The binder covers a largely helical surface of the FMN-dependent NADH:quinone oxidoreductase from Dechloromonas aromatica. One exposed helix near the N terminus presents small and nonpolar side chains bordered by charged ones, and a C-terminal helix alongside it adds an acidic edge. The binder is a nanobody (VHH), and both chains are numbered sequentially, without an antibody numbering scheme. All structures and changes in binding described here come from computation, not from measurement.

The target sequence is: MKILQINASARSAGANSTRLADTVTARLLARNPNAVVELRDLASHPHPVLDEPALGALFTPADQRTAEQSARVALDDALIAQVQSVDAIVLGVPMYNFGVPVQLKTWIDAIARAGVTFHYTEKGPEGLLKGKKVYVALARGGLYRDTPADSQVPYLKSVLGFLGMTDVEFIYAEGLAMGAESASKAFAEAEAQIEELIA

The starting nanobody is: QWQLVESGGGLVQAGGSLRLSCTASGRVPSAIMPGWYRQTAGNEREWVAFIMRGGYKSYADSVKGRFTISRDNAKNTVYLQMNSLKPEDTAVYYCARLVVDREKGILELYWGQGTPVTVSS

The predicted pose of the binder on its target:
Amino acid sequence: MKILQINASARSAGANSTRLADTVTARLLARNPNAVVELRDLASHPHPVLDEPALGALFTPADQRTAEQSARVALDDALIAQVQSVDAIVLGVPMYNFGVPVQLKTWIDAIARAGVTFHYTEKGPEGLLKGKKVYVALARGGLYRDTPADSQVPYLKSVLGFLGMTDVEFIYAEGLAMGAESASKAFAEAEAQIEELIA
Amino acid sequence: QWQLVESGGGLVQAGGSLRLSCTASGRVPSAIMPGWYRQTAGNEREWVAFIMRGGYKSYADSVKGRFTISRDNAKNTVYLQMNSLKPEDTAVYYCARLVVDREKGILELYWGQGTPVTVSS
């Protein structure tokens, strides 16, 4: 079993979403002790944004690319290959301004490639990243689960599903900024969620 | 730099009890999830119990109600209390810690040497 953990927090240390993702990965390793884990911290190892030069590189036929264009596409190709190679993905996702962190959005943009990770059929789009289990570890200062203010979960379901990743489980640690008792309860409830989801 | 040392194994009659201990010595990195595994002859190591970082205790179905995991953070020690032991519990018991190595950007399981437990019928 091969696991990719993505830490989306802008904090390199002390991030609640990273703590939660680590606990999910630890539970997976407890059940699969021979699993291999690859870790990517998007704070220290961000992916370049999708800008006009990057679009130009992607739309240029491979045999017509400049060396610079080929190098940029190779970065995206390596990320796609990494995602294609794993059986499970663990995403540690804090809430920044009701959304996902920009570095996670950039990672998503890089792995979304027409003809490689999705394609169009006569019945609409079909995702090609199949047979993957995704765990999303959500850490939030307030309480958002199952309310209209939770913009993250509908977005992540839509974009992961578009890419073919339909087996997605969410773990919530909420109310983390609402006092020490609230934070302690939130982690205890999140650990119970992890136990239930990873038998 | 650091190591896991198990103790408390041995020979016991069915229905008896043992308490295993696992002490981490040295400078322990960020350890997330202490736990216990066991290995019977000719089989892979199997999960027995873990304590999650926030204190949630998790057990394999085969040991629920009979085994209790606990920790003493002041002694950097994790325990496995094994009650109502059965011959099927005969195994080498391994202490494990999940450790984050931030310099290498990896998460690894680290193992102790193992302590044999034999349950006679």

In the starting model, the binder's Met33, Tyr37, Phe50 and Leu98 cover the patch formed by target Ala26, Leu29 and Ala30. CDR2 reaches across to target Glu191 and Glu195, while Leu107 and Leu109 of CDR3 rest on target Thr25, Leu29 and Pro33. This design is the first running best, and each variant is made from whichever design holds that place.

When V100P and R102K are introduced together, predicted binding improves greatly, and both are carried forward. In CDR3, Arg102 only grazes the target, whereas Lys102 forms a salt bridge with target Asp41 and a hydrogen bond to the backbone of target Ser12. Pro100, like the valine before it, makes little contact, though it may stiffen the loop. The whole binder also shifts, leaving its Leu107 against the target strand that bears Val37 and Leu39. The new charge pair is a plausible source of the gain, but the two substitutions are not separated here.

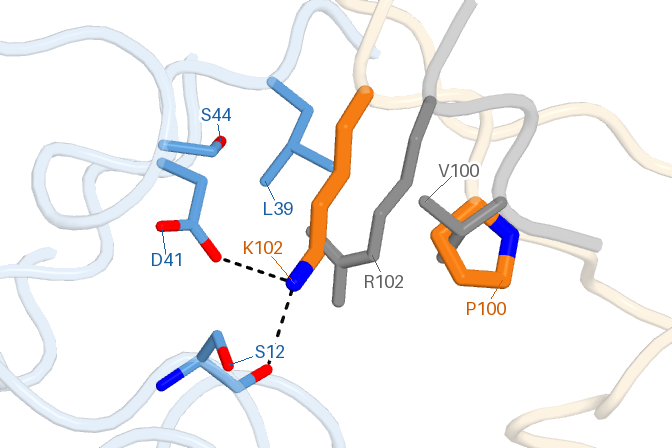
V100P and R102K are shown near target Ser12, Leu39 and Asp41, with the old binder laid onto the new pose, old side chains in gray, new ones in orange and target residues in blue. These views use one predicted model apiece and draw its polar contacts as dashes; the discussion ignores those that don't recur across predictions.

According to the prediction, K102E with L107M makes the binder worse at holding the target, so the pair is not kept. The binder's Glu102 finds a hydrogen bond to target Ser44, but it replaces the salt bridge with a negative charge beside target Asp41. Its Met107 preserves the leucine's contacts and adds target Gln5. Repulsion between the carboxylates is the likelier cause of the loss.

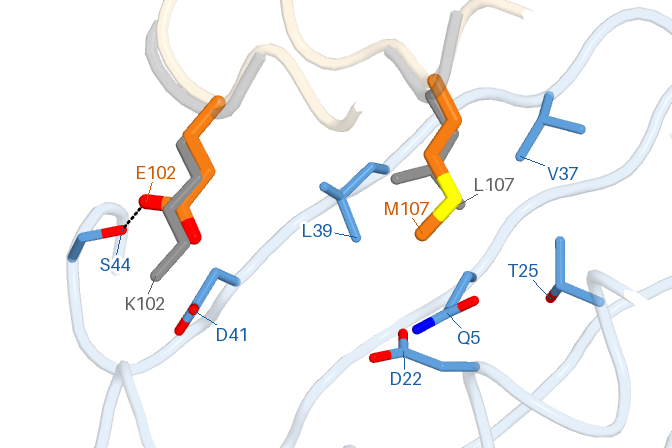
K102E and L107M are shown with target Gln5, Val37, Leu39, Asp41 and Ser44.

With Y56R present, the binder's hold is expected to loosen sharply, and the running best stands. Tyr56 in CDR2 lies against target Thr23, Glu191 and Glu195 and hydrogen-bonds to the last. Arginine might seem suited to these glutamates, yet the variant cannot be placed reliably on the target. This suggests that a flexible positive side chain cannot replace the flat ring and its hydroxyl.

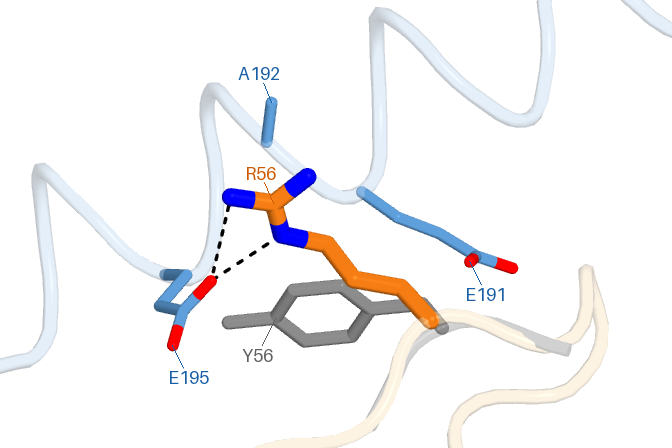
Y56R is shown near target Glu191, Ala192 and Glu195, with the old binder laid onto the new pose.

For the F50V variant, computed affinity falls steeply, and phenylalanine is retained. The binder's Phe50 spans target Ala26, Arg27 and Ala30, whereas the valine variant yields no dependable binding arrangement. Alanines project very little from a helix, so a short valine probably cannot reach far enough to cover them.

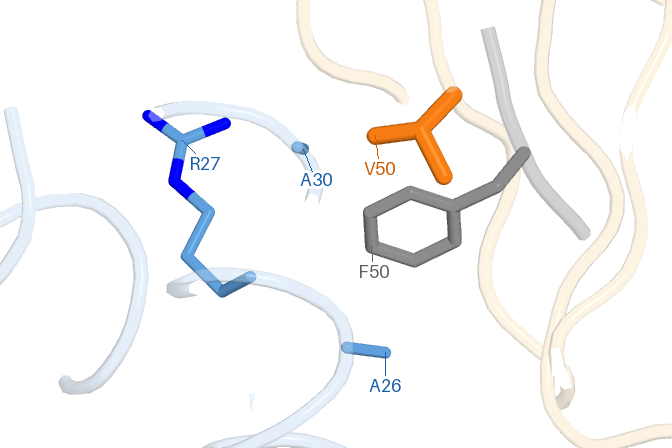
F50V is shown beside target Ala26, Arg27 and Ala30.

When F50W and S58K are introduced into the running best, modelled binding is greatly weakened, and neither is kept. They replace both the phenyl ring on the alanine patch and the binder's Ser58, which hydrogen-bonds to target Arg27 and Glu195. The resulting complex is too uncertain for its contacts to be read. Tryptophan may be too bulky, or lysine may sit poorly beside the target's arginine.

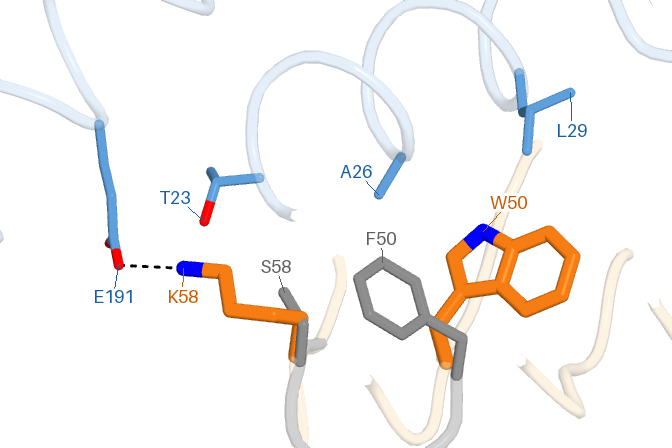
F50W and S58K are shown with target Thr23, Ala26, Leu29 and Glu191, with the old binder superimposed on the new pose.

S58H alone is predicted to make the binder much worse at holding the target, and it too is set aside. Again, no trustworthy pose emerges. A serine hydroxyl can both accept and donate hydrogen bonds in little space, which suits a position between target Arg27 and Glu195. Both larger residues tried here accompany large losses, consistent with a tight fit.

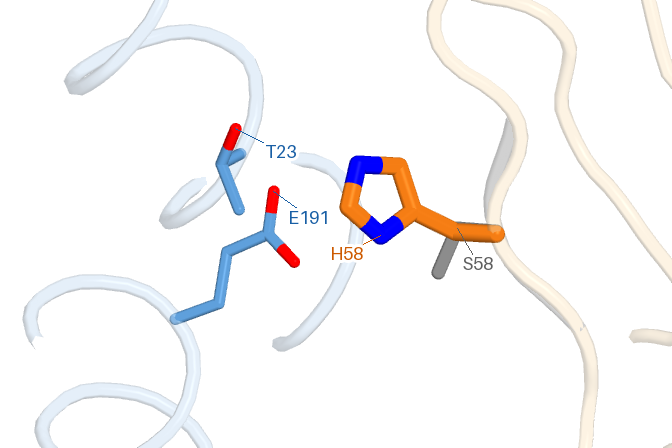
S58H is shown near target Thr23 and Glu191, with the old binder laid onto the new pose.

With L107M present on its own, the hold is expected to tighten, and this variant becomes the running best. The binder's Met107 keeps the main-chain hydrogen bond with target Val37 and the packing against target Val37 and Leu39, and its longer side chain also reaches target Gln5. That extra reach may explain the gain. The result also points to K102E as the harmful member of the earlier pair.

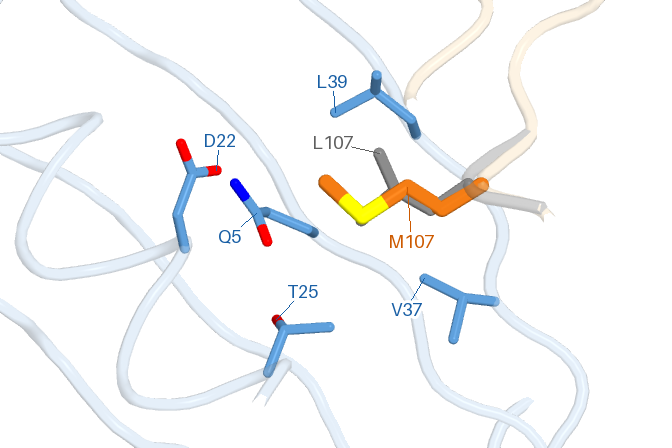
L107M is shown among target Gln5, Asp22, Thr25, Val37 and Leu39.

For the variant combining G54Q and L98N, predicted affinity falls far below that of the running best, which is unchanged. Beforehand, the binder's Gly54 only brushes target Arg19, and its Leu98 rests on target Leu29. Afterwards the binder has no reliable placement. A polar amide would be a poor partner for the target's leucine, and losing glycine could strain CDR2, so either substitution may be responsible.

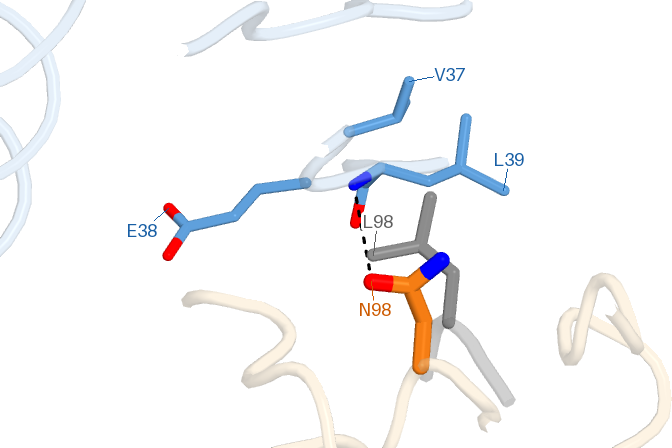
L98N is shown with target Val37, Glu38 and Leu39, with the old binder superimposed on the new pose.

When M107I is introduced, computed binding is greatly weakened, so methionine stays. The binder's Ile107 touches the same target residues and keeps the same main-chain hydrogen bond. Elsewhere some contacts form and others lapse, including those of binder Phe50 with target Ala26 and binder Met52 with target Asp22. The contacts at the substituted position do not explain so large a loss.

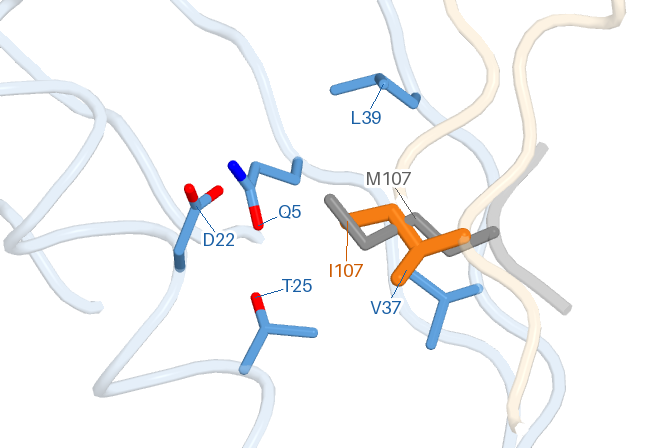
M107I is shown among target Gln5, Asp22, Thr25, Val37 and Leu39.

According to the prediction, V99I leaves the binder about as good at holding the target as before, and the variant is not adopted. Neither side chain at this CDR3 position makes lasting contact with the target, so one more carbon plausibly matters little. A hydrogen bond appears between binder Glu44 and target Asn34, without evident benefit.

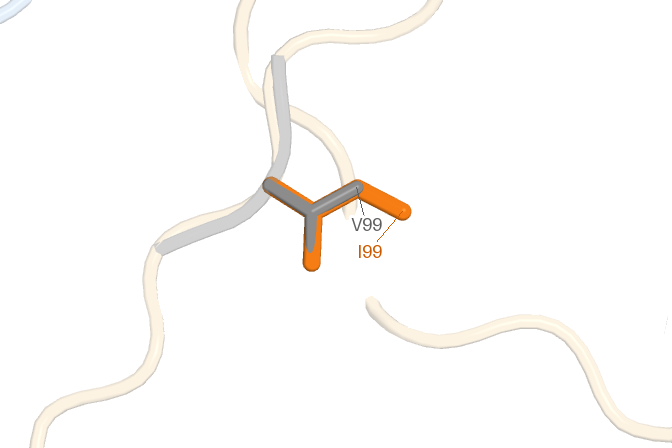
V99I is shown with no target residue near enough to be drawn.

With K57I, V99I and M107I all present, the hold is predicted to tighten, and all three pass into the running best. In CDR2, Ile57 skims target Glu195 just as lysine does. The binder's Ile99 remains out of steady contact, and its Ile107 keeps the methionine's partners. Elsewhere, binder Leu98 gains target Ala26, binder Leu109 gains target Leu29, and binder Glu44 again bonds to target Asn34. Since M107I alone is strongly unfavorable and V99I alone is neutral, the effect of a substitution appears to depend on its company. K57I is not tested alone and cannot take sole credit.

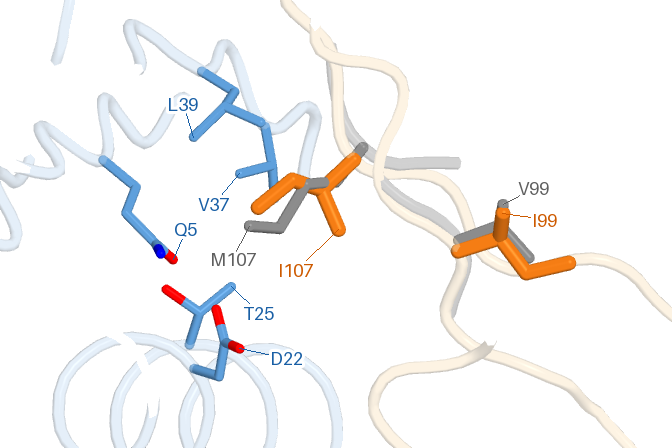
M107I and V99I are shown with target Gln5, Asp22, Thr25, Val37 and Leu39.

For the I57Y variant, modelled affinity drops sharply, and isoleucine is retained. The binder's Tyr57 has no steady contact with the target, while its neighbor Tyr56 picks up target Phe187 and Ala188. Framework Tyr37 gains target Ala30 but loses its hydrogen bond to the backbone of target Leu29 and its contact with target Pro33. The large ring may therefore act indirectly, by changing how the binder sits.

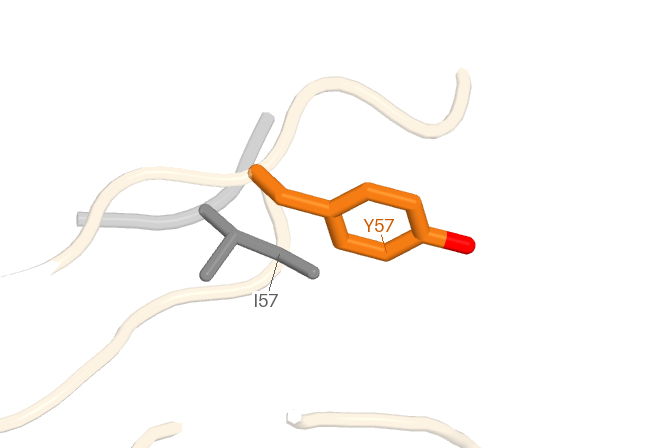
I57Y is shown with no target residue within drawing range.

When P100T, G105Q and I107L are introduced into CDR3, predicted binding is weakened, and none is carried forward. The binder's Gln105 keeps the glycine's main-chain hydrogen bond with target Leu39, lies against target Leu39 and His45, and adds hydrogen bonds to that histidine and the backbone of target Asp41. Binder Leu107 adds target Thr25, and binder Thr100 stays marginal. These added contacts do not account for the loss, although replacing a proline and a glycine may disfavor the loop's bound shape.

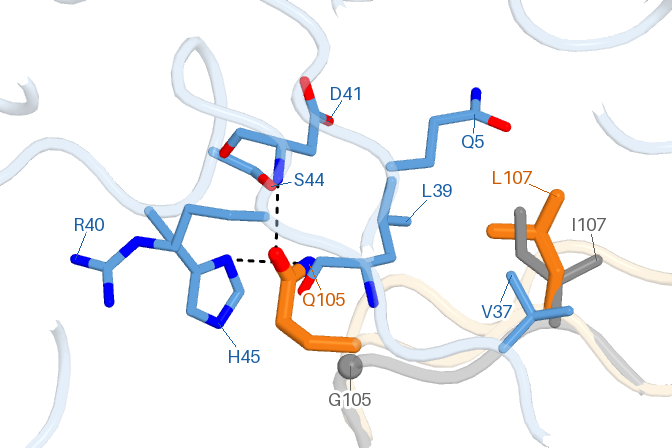
G105Q and I107L are shown with target Gln5, Val37, Leu39, Asp41 and His45.

P34K is predicted to make the binder better at holding the target, and it joins the running best. Neither proline nor lysine at this CDR1 position contacts the target steadily. Framework Trp111 gains contact with target Pro33, while the bond from binder Glu44 to target Asn34 disappears. The contacts offer no clear explanation, though removing proline may relax the backbone beside the binder's Ile32 and Met33.

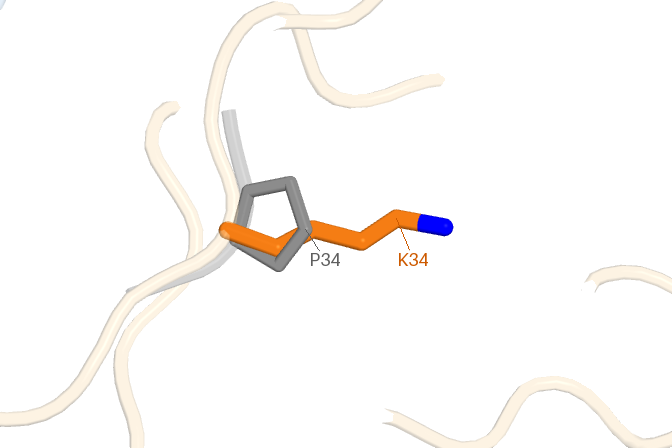
P34K is shown with no target residue close enough to appear.

With M52Q present, the hold is expected to loosen, so methionine is kept. Met52 in CDR2 lies across target Asp22, Thr23 and Ala26. Glutamine exchanges this packing for hydrogen bonds to target Thr23 and the backbone of target Arg19. Because polar groups must give up water to form such bonds, they probably repay less than the packing they replace.

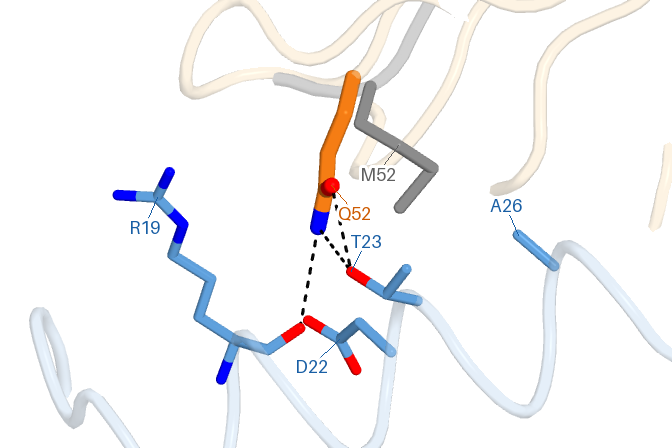
M52Q is shown beside target Arg19, Asp22, Thr23 and Ala26.

For the variant carrying L98W and L109N, computed affinity falls, and the running best stands. The binder's Trp98 still meets target Leu29 but loses the leucine's contact with target Ala26. Its Asn109 gives up both target Leu29 and Pro33. Poorer coverage of this nonpolar patch is the likely cause, despite a new hydrogen bond from binder Glu103 to target His45, but the share of each substitution is unknown.

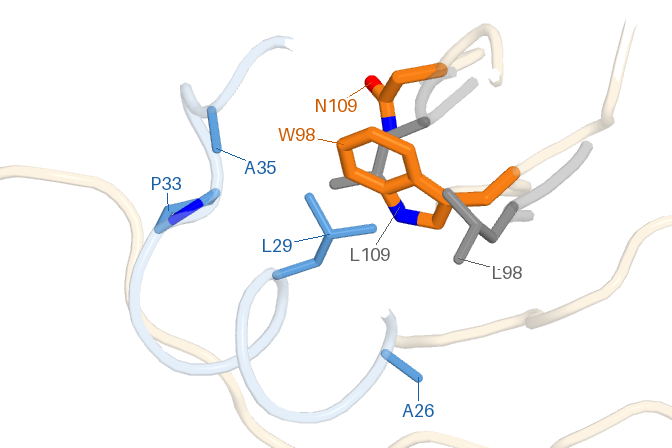
L98W and L109N are shown with target Ala26, Leu29, Pro33 and Ala35.

The best design overall carries P34K, K57I, V99I, V100P, R102K and L107I relative to the start. It is predicted to bind far better than the starting nanobody, and its interface is modelled with confidence.

Its sequence is: QWQLVESGGGLVQAGGSLRLSCTASGRVPSAIMKGWYRQTAGNEREWVAFIMRGGYISYADSVKGRFTISRDNAKNTVYLQMNSLKPEDTAVYYCARLIPDKEKGIIELYWGQGTPVTVSS

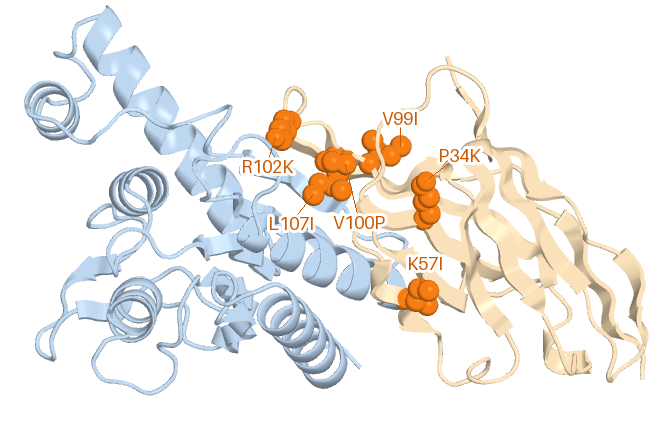
The whole final complex is shown with the target in pale blue, the binder in pale orange and the side chains that differ from the start as orange spheres.

Taken together, the predictions favor a binder that covers the target's helix around Ala26, Leu29 and Ala30, and the adjoining Pro33, with well-fitted nonpolar side chains: phenylalanine at binder position 50, methionine at 52 and leucines at 98 and 109, supported by framework Tyr37, Trp47 and Trp111. At the charged edge they favor binder Tyr56 against target Glu191 and Glu195, and a small Ser58 beside target Arg27. In CDR3 they favor main-chain pairing of positions 105 and 107 with target Leu39 and Val37, a methionine or isoleucine at 107 depending on the surrounding sequence, and a lysine at 102 facing target Asp41.

The predictions disfavor a negative charge at binder position 102, a small side chain at 50, arginine at 56, a larger residue at 58, and trading nonpolar packing for polar contacts. They also prefer lysine to proline at 34 and isoleucine to tyrosine at 57, so positions with little or no target contact should not be assumed free to vary.